Designing a nanobody against catfish brain fatty acid-binding protein

How can a binder cover exposed hydrocarbon side chains without leaving their polar neighbours short of partners? That is the problem at this site on the brain fatty acid-binding protein of catfish (Siluroidei), where leucine, valine and isoleucine lie close to acidic residues and a serine. All structures and binding outcomes here are predictions, untested by experiment.

Target sequence: MEAFFASWKTVKSENFDNYLKVIGLNDELRSVANVIKPVYTFSQEDDIVVFKTQTIVSEHEIRFTLGEEFDDKALDGRVCKTVITLDGDKLIQVQKWDSKEATEVREIQDGKLIMTLTCDEVTAVIICEKV

Starting nanobody (VHH): EVQLVESGGGVVQPGGSLRLSCVASRITESLKRMAWYRQTPGNQRDWLATILKGDITTYADSVKGRFTVSRDNAKNTVYLQMNSLRPEDTALYYCRDYLRDYWGQGTLVTVSS

Residues are numbered sequentially along each chain, not by an antibody scheme. The site comprises the target's helical D27, E28, L29, S31, V32 and V35 and its loop residues I36, I56 and V57. At the start, the nanobody's framework Y37 hydrogen-bonds to target E28, its framework W47 lies against target D27, E28 and S31, and CDR2 supplies the other main contacts. Substitutions are always in the binder, and each mutant is built on and compared with the working design, the best so far.

The first mutant combines R33E in CDR1, T50Y and I56G in CDR2, and R96L in CDR3. R33 grazes target L29 and V32, T50 hydrogen-bonds to target E28, binder I56 rests on target V35 and I56, and R96 has no steady contact. The modelled interaction gets much weaker, with no reliable binding pose. Added negative charge near target E28 and the loss of a hydrophobic side chain are both plausible causes.

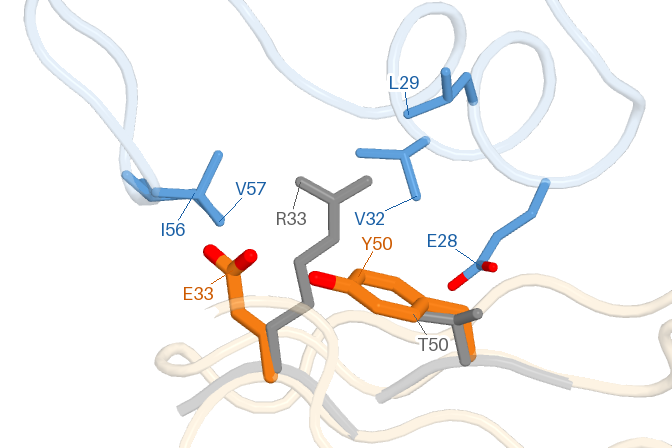
T50Y and R33E near target E28, L29 and V32, with old side chains gray, new ones orange and target residues blue. Only one of the repeated predictions is pictured each time, with dashes for its possible hydrogen bonds; a bond that most other predictions lack is treated as absent in the text.

R33H comes next, with T58W in CDR2, where the threonine hydrogen-bonds to target S31 and also touches V32 and V35. This pair greatly weakens the modelled interaction and leaves the pose uncertain. Tryptophan may be too bulky to sit so close to the helix.

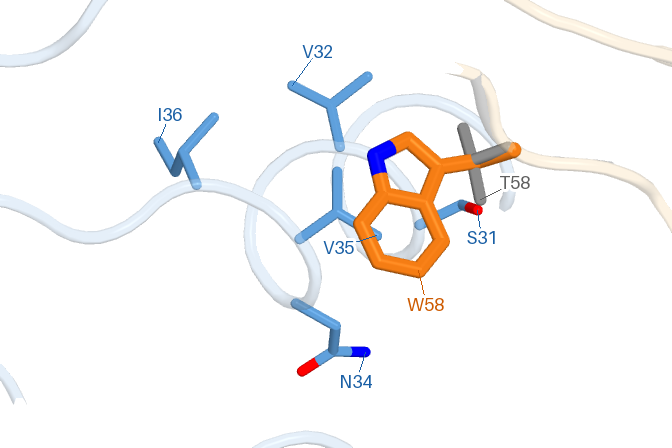
T58W beside target S31, V32 and V35.

T50R replaces a hydrogen-bond partner of target E28, while Y98D changes a CDR3 residue with no steady contact. The modelled interaction is far weaker, and no dependable pose emerges. Arginine could pair with glutamate in principle, but it may not fit here, and the new aspartate may repel the same acid.

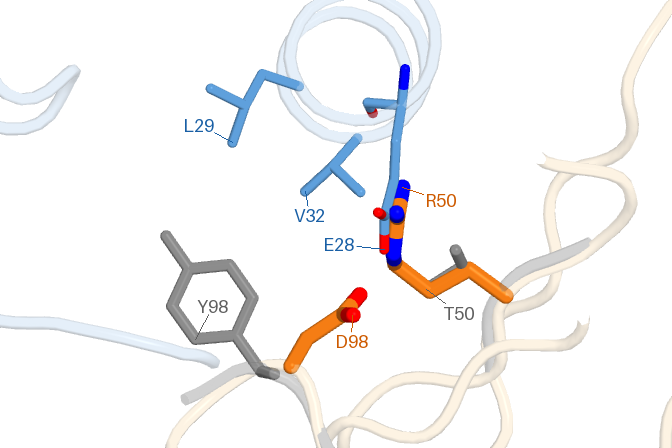
T50R and Y98D with target E28, L29 and V32.

T50S trims a methyl group from that same threonine, and R96H replaces an arginine with no steady hold on the target. Again the modelled interaction weakens sharply, and the nanobody cannot be placed with confidence. Serine keeps the hydroxyl, so either the methyl matters or R96 has a role its contacts do not reveal.

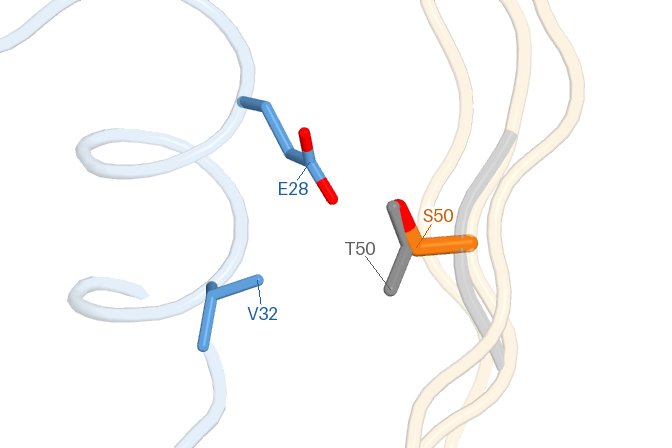
T50S near target E28 and V32.

Another mutant carries R33H, T50G, R96A and Y98F. Of the old residues, T50 bonds to target E28, R33 brushes target L29 and V32, and the other two make no steady contact. The result is a much weaker modelled interaction without a settled pose. Removing a hydroxyl and two positive charges may leave target E28 poorly accommodated.

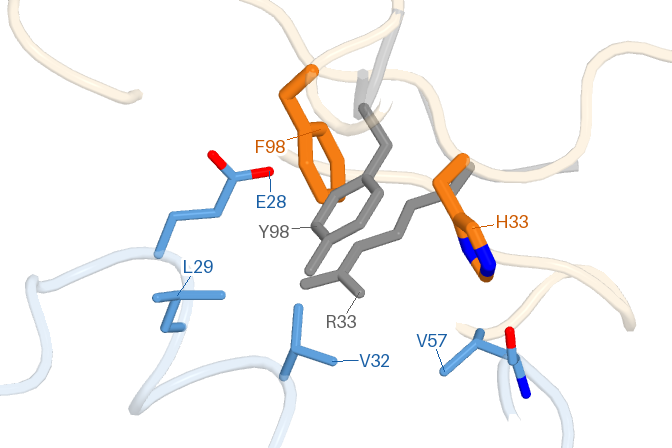
Y98F and R33H near target E28, L29 and V32.

S30P, K32W and R33W in CDR1 are tried with K53L in CDR2. S30 and K32 have no steady contact, R33 skims target L29 and V32, and K53 just reaches target I56. The modelled interaction gets much stronger, and this becomes the working design. W33 hydrogen-bonds to target E28 and lies against E28, L29, V32 and V57, while binder Y98 now meets target L29. P30 has no steady contact, and W32 and L53 only graze the target loop. A broad ring covering the hydrophobic patch is the likeliest explanation, though no substitution is tested alone.

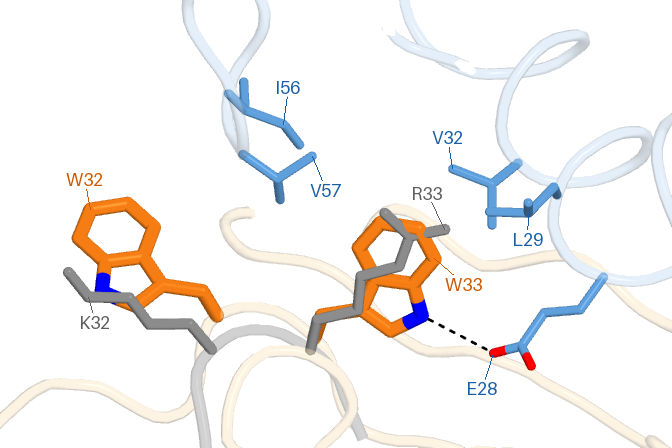
R33W and K32W with target E28, L29, V32, I56 and V57.

W33I replaces that ring, and R96N changes an arginine now in slight contact with target E28. The modelled interaction becomes far weaker, and the pose is no longer reliable. Isoleucine is hydrophobic too, but probably cannot span the distance from helix to loop; losing the arginine may also count.

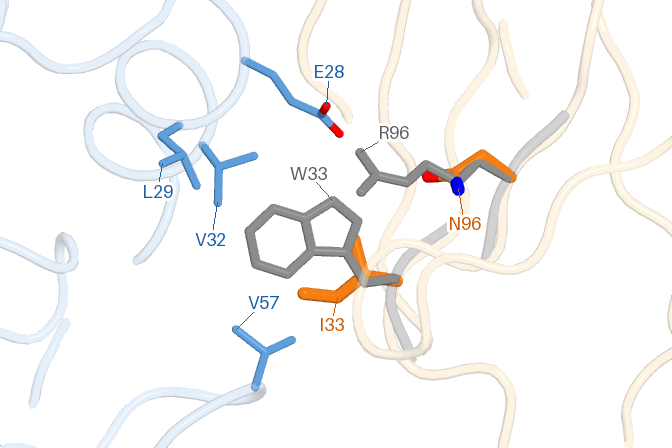
W33I and R96N near target E28, L29, V32 and V57.

A35E alters a CDR1 alanine at the edge of target E28, and L52Y a CDR2 leucine resting on target I56 and V57. Together they leave the modelled interaction much weaker, with no trustworthy pose. One acid placed beside another is a likely problem, and tyrosine may crowd the leucine's space.

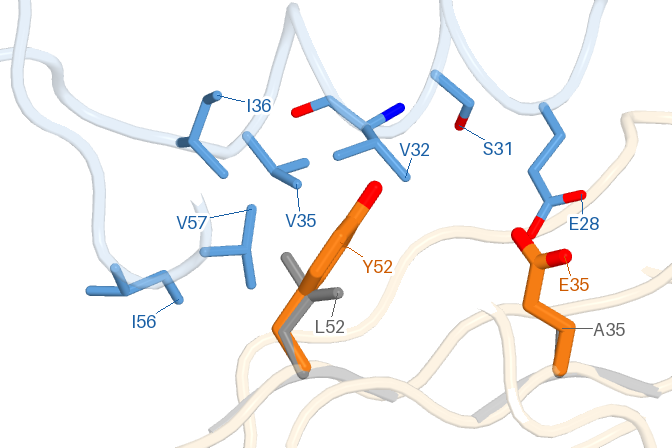
L52Y and A35E near target E28, V32, I56 and V57.

L53Y and Y98M replace a leucine that grazes target I56 and a tyrosine lying against target E28 and L29. The modelled interaction weakens greatly. Y53 still only grazes the loop, M98 keeps target E28 but loses L29, and binder Y37 loses its hydrogen bond to E28. A flexible methionine seems a poor stand-in for a flat ring here.

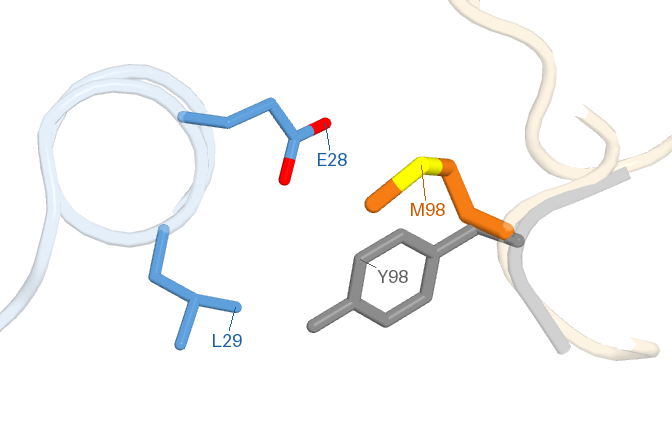
Y98M beside target E28 and L29.

W32K restores lysine in place of a tryptophan that brushes target I56 and V57, and Y98F removes the hydroxyl from the ring on target E28 and L29. The modelled interaction gets stronger, and both are carried forward. K32 rests on target V57, F98 keeps the tyrosine's contacts, and binder Y37 now lies against target E28 as well. W33 lets go of E28, and T50 loses its hydrogen bond to it. Better nonpolar fit may outweigh the lost bonds, and the tryptophan at binder position 32 is evidently dispensable.

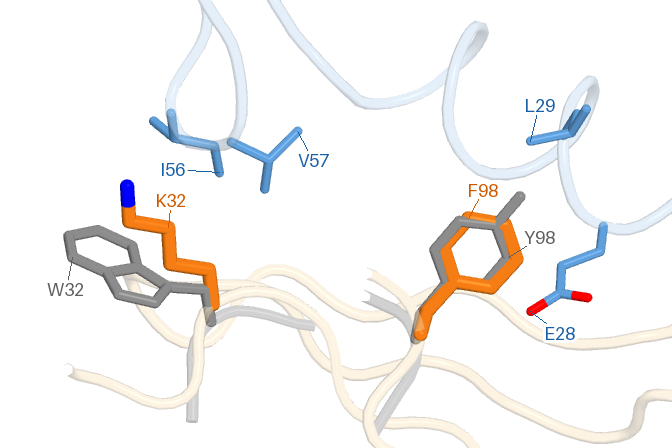
Y98F and W32K with target E28, L29, I56 and V57.

A35Y and L52F put rings in place of the alanine near target E28 and the leucine that now touches target V32, I56 and V57. A far weaker modelled interaction follows, with the pose in doubt. There is probably too little room at one or both positions.

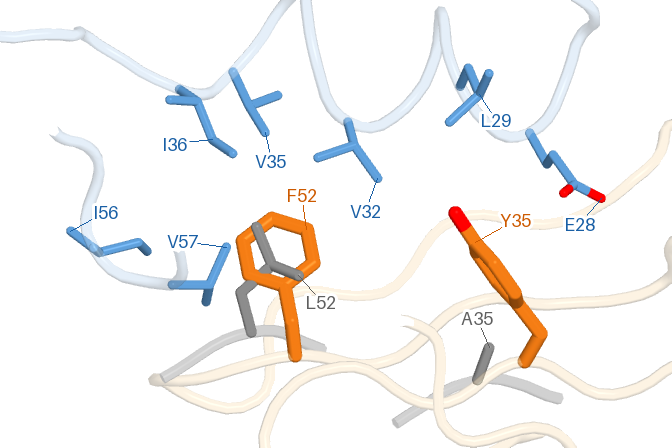
L52F and A35Y near target E28, V32, I56 and V57.

T50G, L52V, L53F and R96G are made together. T50 now rests on target V32, L52 on V32, I56 and V57, and L53 and R96 lightly touch target I56 and E28 respectively. The modelled interaction is much weaker and has no well-defined pose. Shrinking the side chains at 50 and 52 may leave a gap over target V32, and the glycines could loosen the binder.

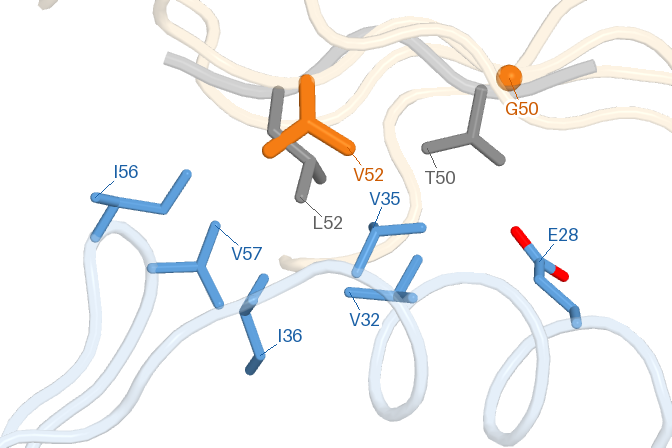
L52V and T50G near target V32, I56 and V57.

T50Q and T58I change the threonine on target V32 and the one hydrogen-bonded to target S31. They make the modelled interaction much weaker. Q50 hydrogen-bonds to target S31 and the backbone of E28, and I58 touches target S31, V32 and V35 but has no hydroxyl to offer. Meanwhile binder W47 loses target S31 and binder I56 loses target V35. The larger side chains appear to make their contacts at their neighbours' expense.

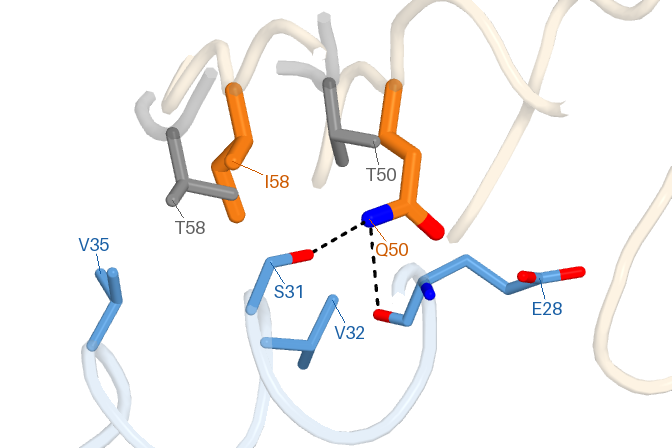
T58I and T50Q with target E28, S31, V32 and V35.

I56K and F98N bring polar groups to the binder's isoleucine on target V35 and I56 and its phenylalanine on target E28 and L29. The modelled interaction gets far weaker. K56 keeps only target I56, and N98 loses target L29. Binder N98, W33 and T50 all hydrogen-bond to target E28, while Y37 no longer lies against it. The extra bonds apparently cannot repay the lost hydrophobic cover.

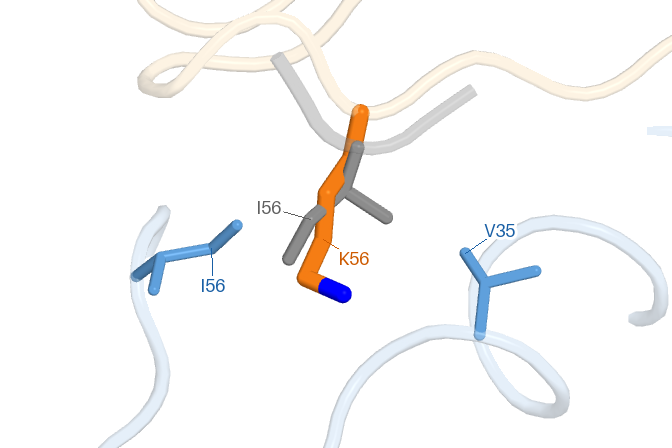
I56K beside target V35 and I56.

L53G and, in CDR3, L99I replace leucines that only skim target I56 and V57 respectively. The modelled interaction is weaker. Both new residues keep those faint contacts, and W33 regains its hydrogen bond to target E28. The contacts do not explain the decline, though glycine may make CDR2 too flexible.

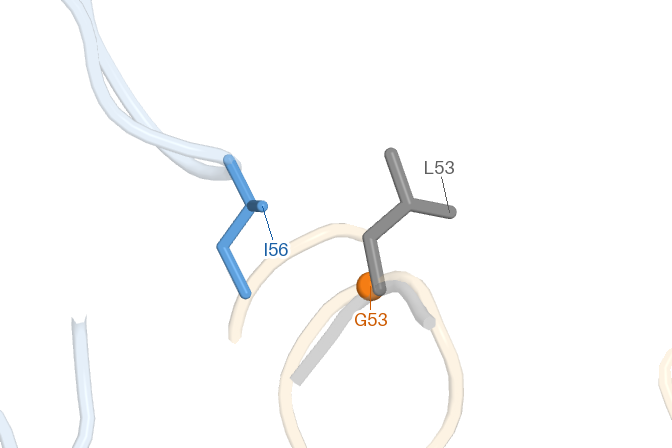
L53G near target I56.

W33F, L52G, I56D and T58V arrive together. W33 covers target L29, V32 and V57, L52 touches target V32 and the loop, binder I56 rests on target V35 and I56, and T58 bonds to target S31. This greatly weakens the modelled interaction, and no convincing pose remains. The likely cause is that much of the hydrophobic face is stripped away, with an acid set against nonpolar residues.

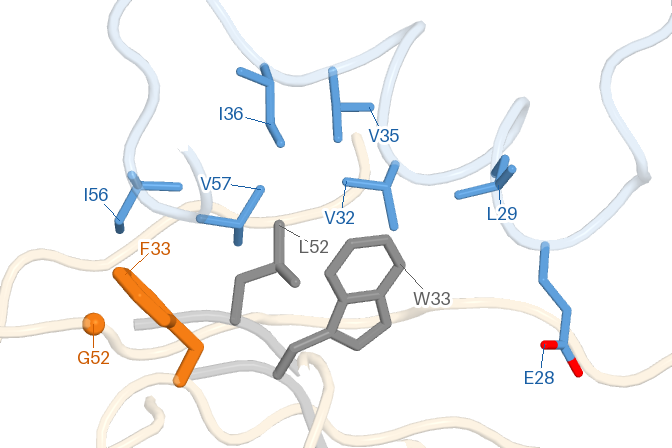
W33F and L52G near target L29, V32, I56 and V57.

W33M, L52I, L53Y and T58N alter the ring over target L29, V32 and V57, the two leucines beside the target loop, and the partner of target S31. The modelled interaction ends up far weaker, with an uncertain pose. Positions 33 and 52 stay hydrophobic, which suggests that shape matters too, although the other substitutions could be responsible.

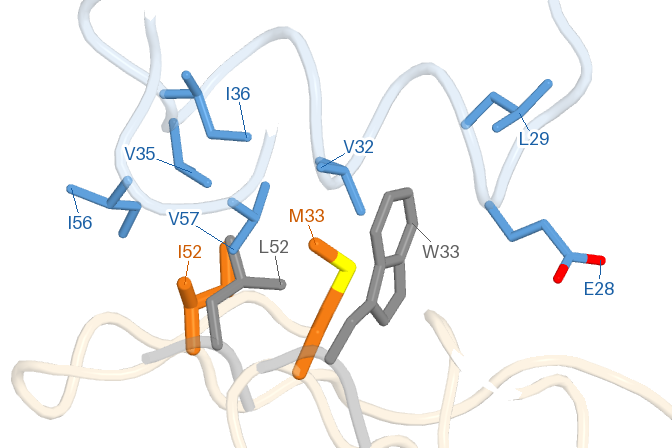
L52I and W33M near target L29, V32, I56 and V57.

L53I and Y59I change CDR2 residues that lightly touch target I56 and S31 respectively. The modelled interaction gets stronger, and this mutant becomes the working design. I53 settles against target I56, I59 makes no steady contact, and binder T50 comes away from target V32. Isoleucine's branching may fit the loop better than leucine's, but an indirect effect of Y59I cannot be excluded.

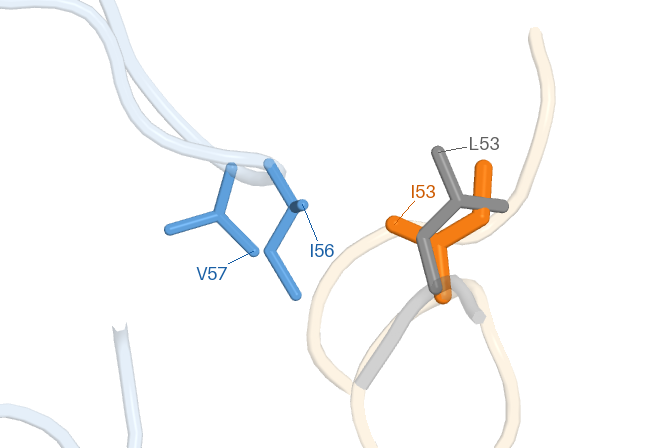
L53I with target I56 and V57.

That design is the best overall, carrying S30P, R33W, K53I, Y59I and Y98F. Its modelled interaction is much stronger than the starting nanobody's, and its interface is confidently predicted.

Final sequence: EVQLVESGGGVVQPGGSLRLSCVASRITEPLKWMAWYRQTPGNQRDWLATILIGDITTIADSVKGRFTVSRDNAKNTVYLQMNSLRPEDTALYYCRDFLRDYWGQGTLVTVSS

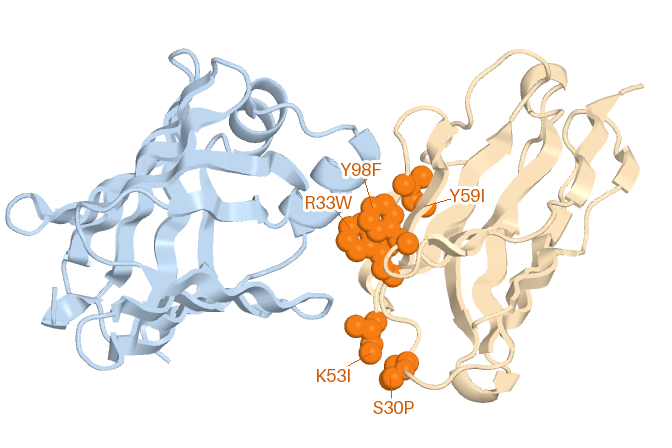
The final complex, with the target pale blue, the binder pale orange and side chains that differ from the start as orange spheres.

For this target, the predictions favor close hydrophobic cover across helix and loop. On the binder, that means tryptophan at 33 over target L29, V32 and V57, and a ring at 98, preferably phenylalanine, against target E28 and L29. Aliphatic L52, I53 and I56 gather around the target's I56 and reach V32, V35 and V57, with K32 also resting on V57. The polar residues are met by binder Y37, which bonds to target E28, by the small hydroxyl-bearing T58, which bonds to target S31, and by W47 lying along the helix.

The predictions disfavor acids near target E28 or the hydrophobic patch, bulky residues at binder positions 35, 50, 52 and 58, and trading nonpolar contact for extra hydrogen bonds. Binder T50 and R96 are also best left alone despite their meagre final contacts, since every mutant that changes either has a much weaker modelled interaction. Because substitutions always come in groups, each of these preferences is an inference from combinations.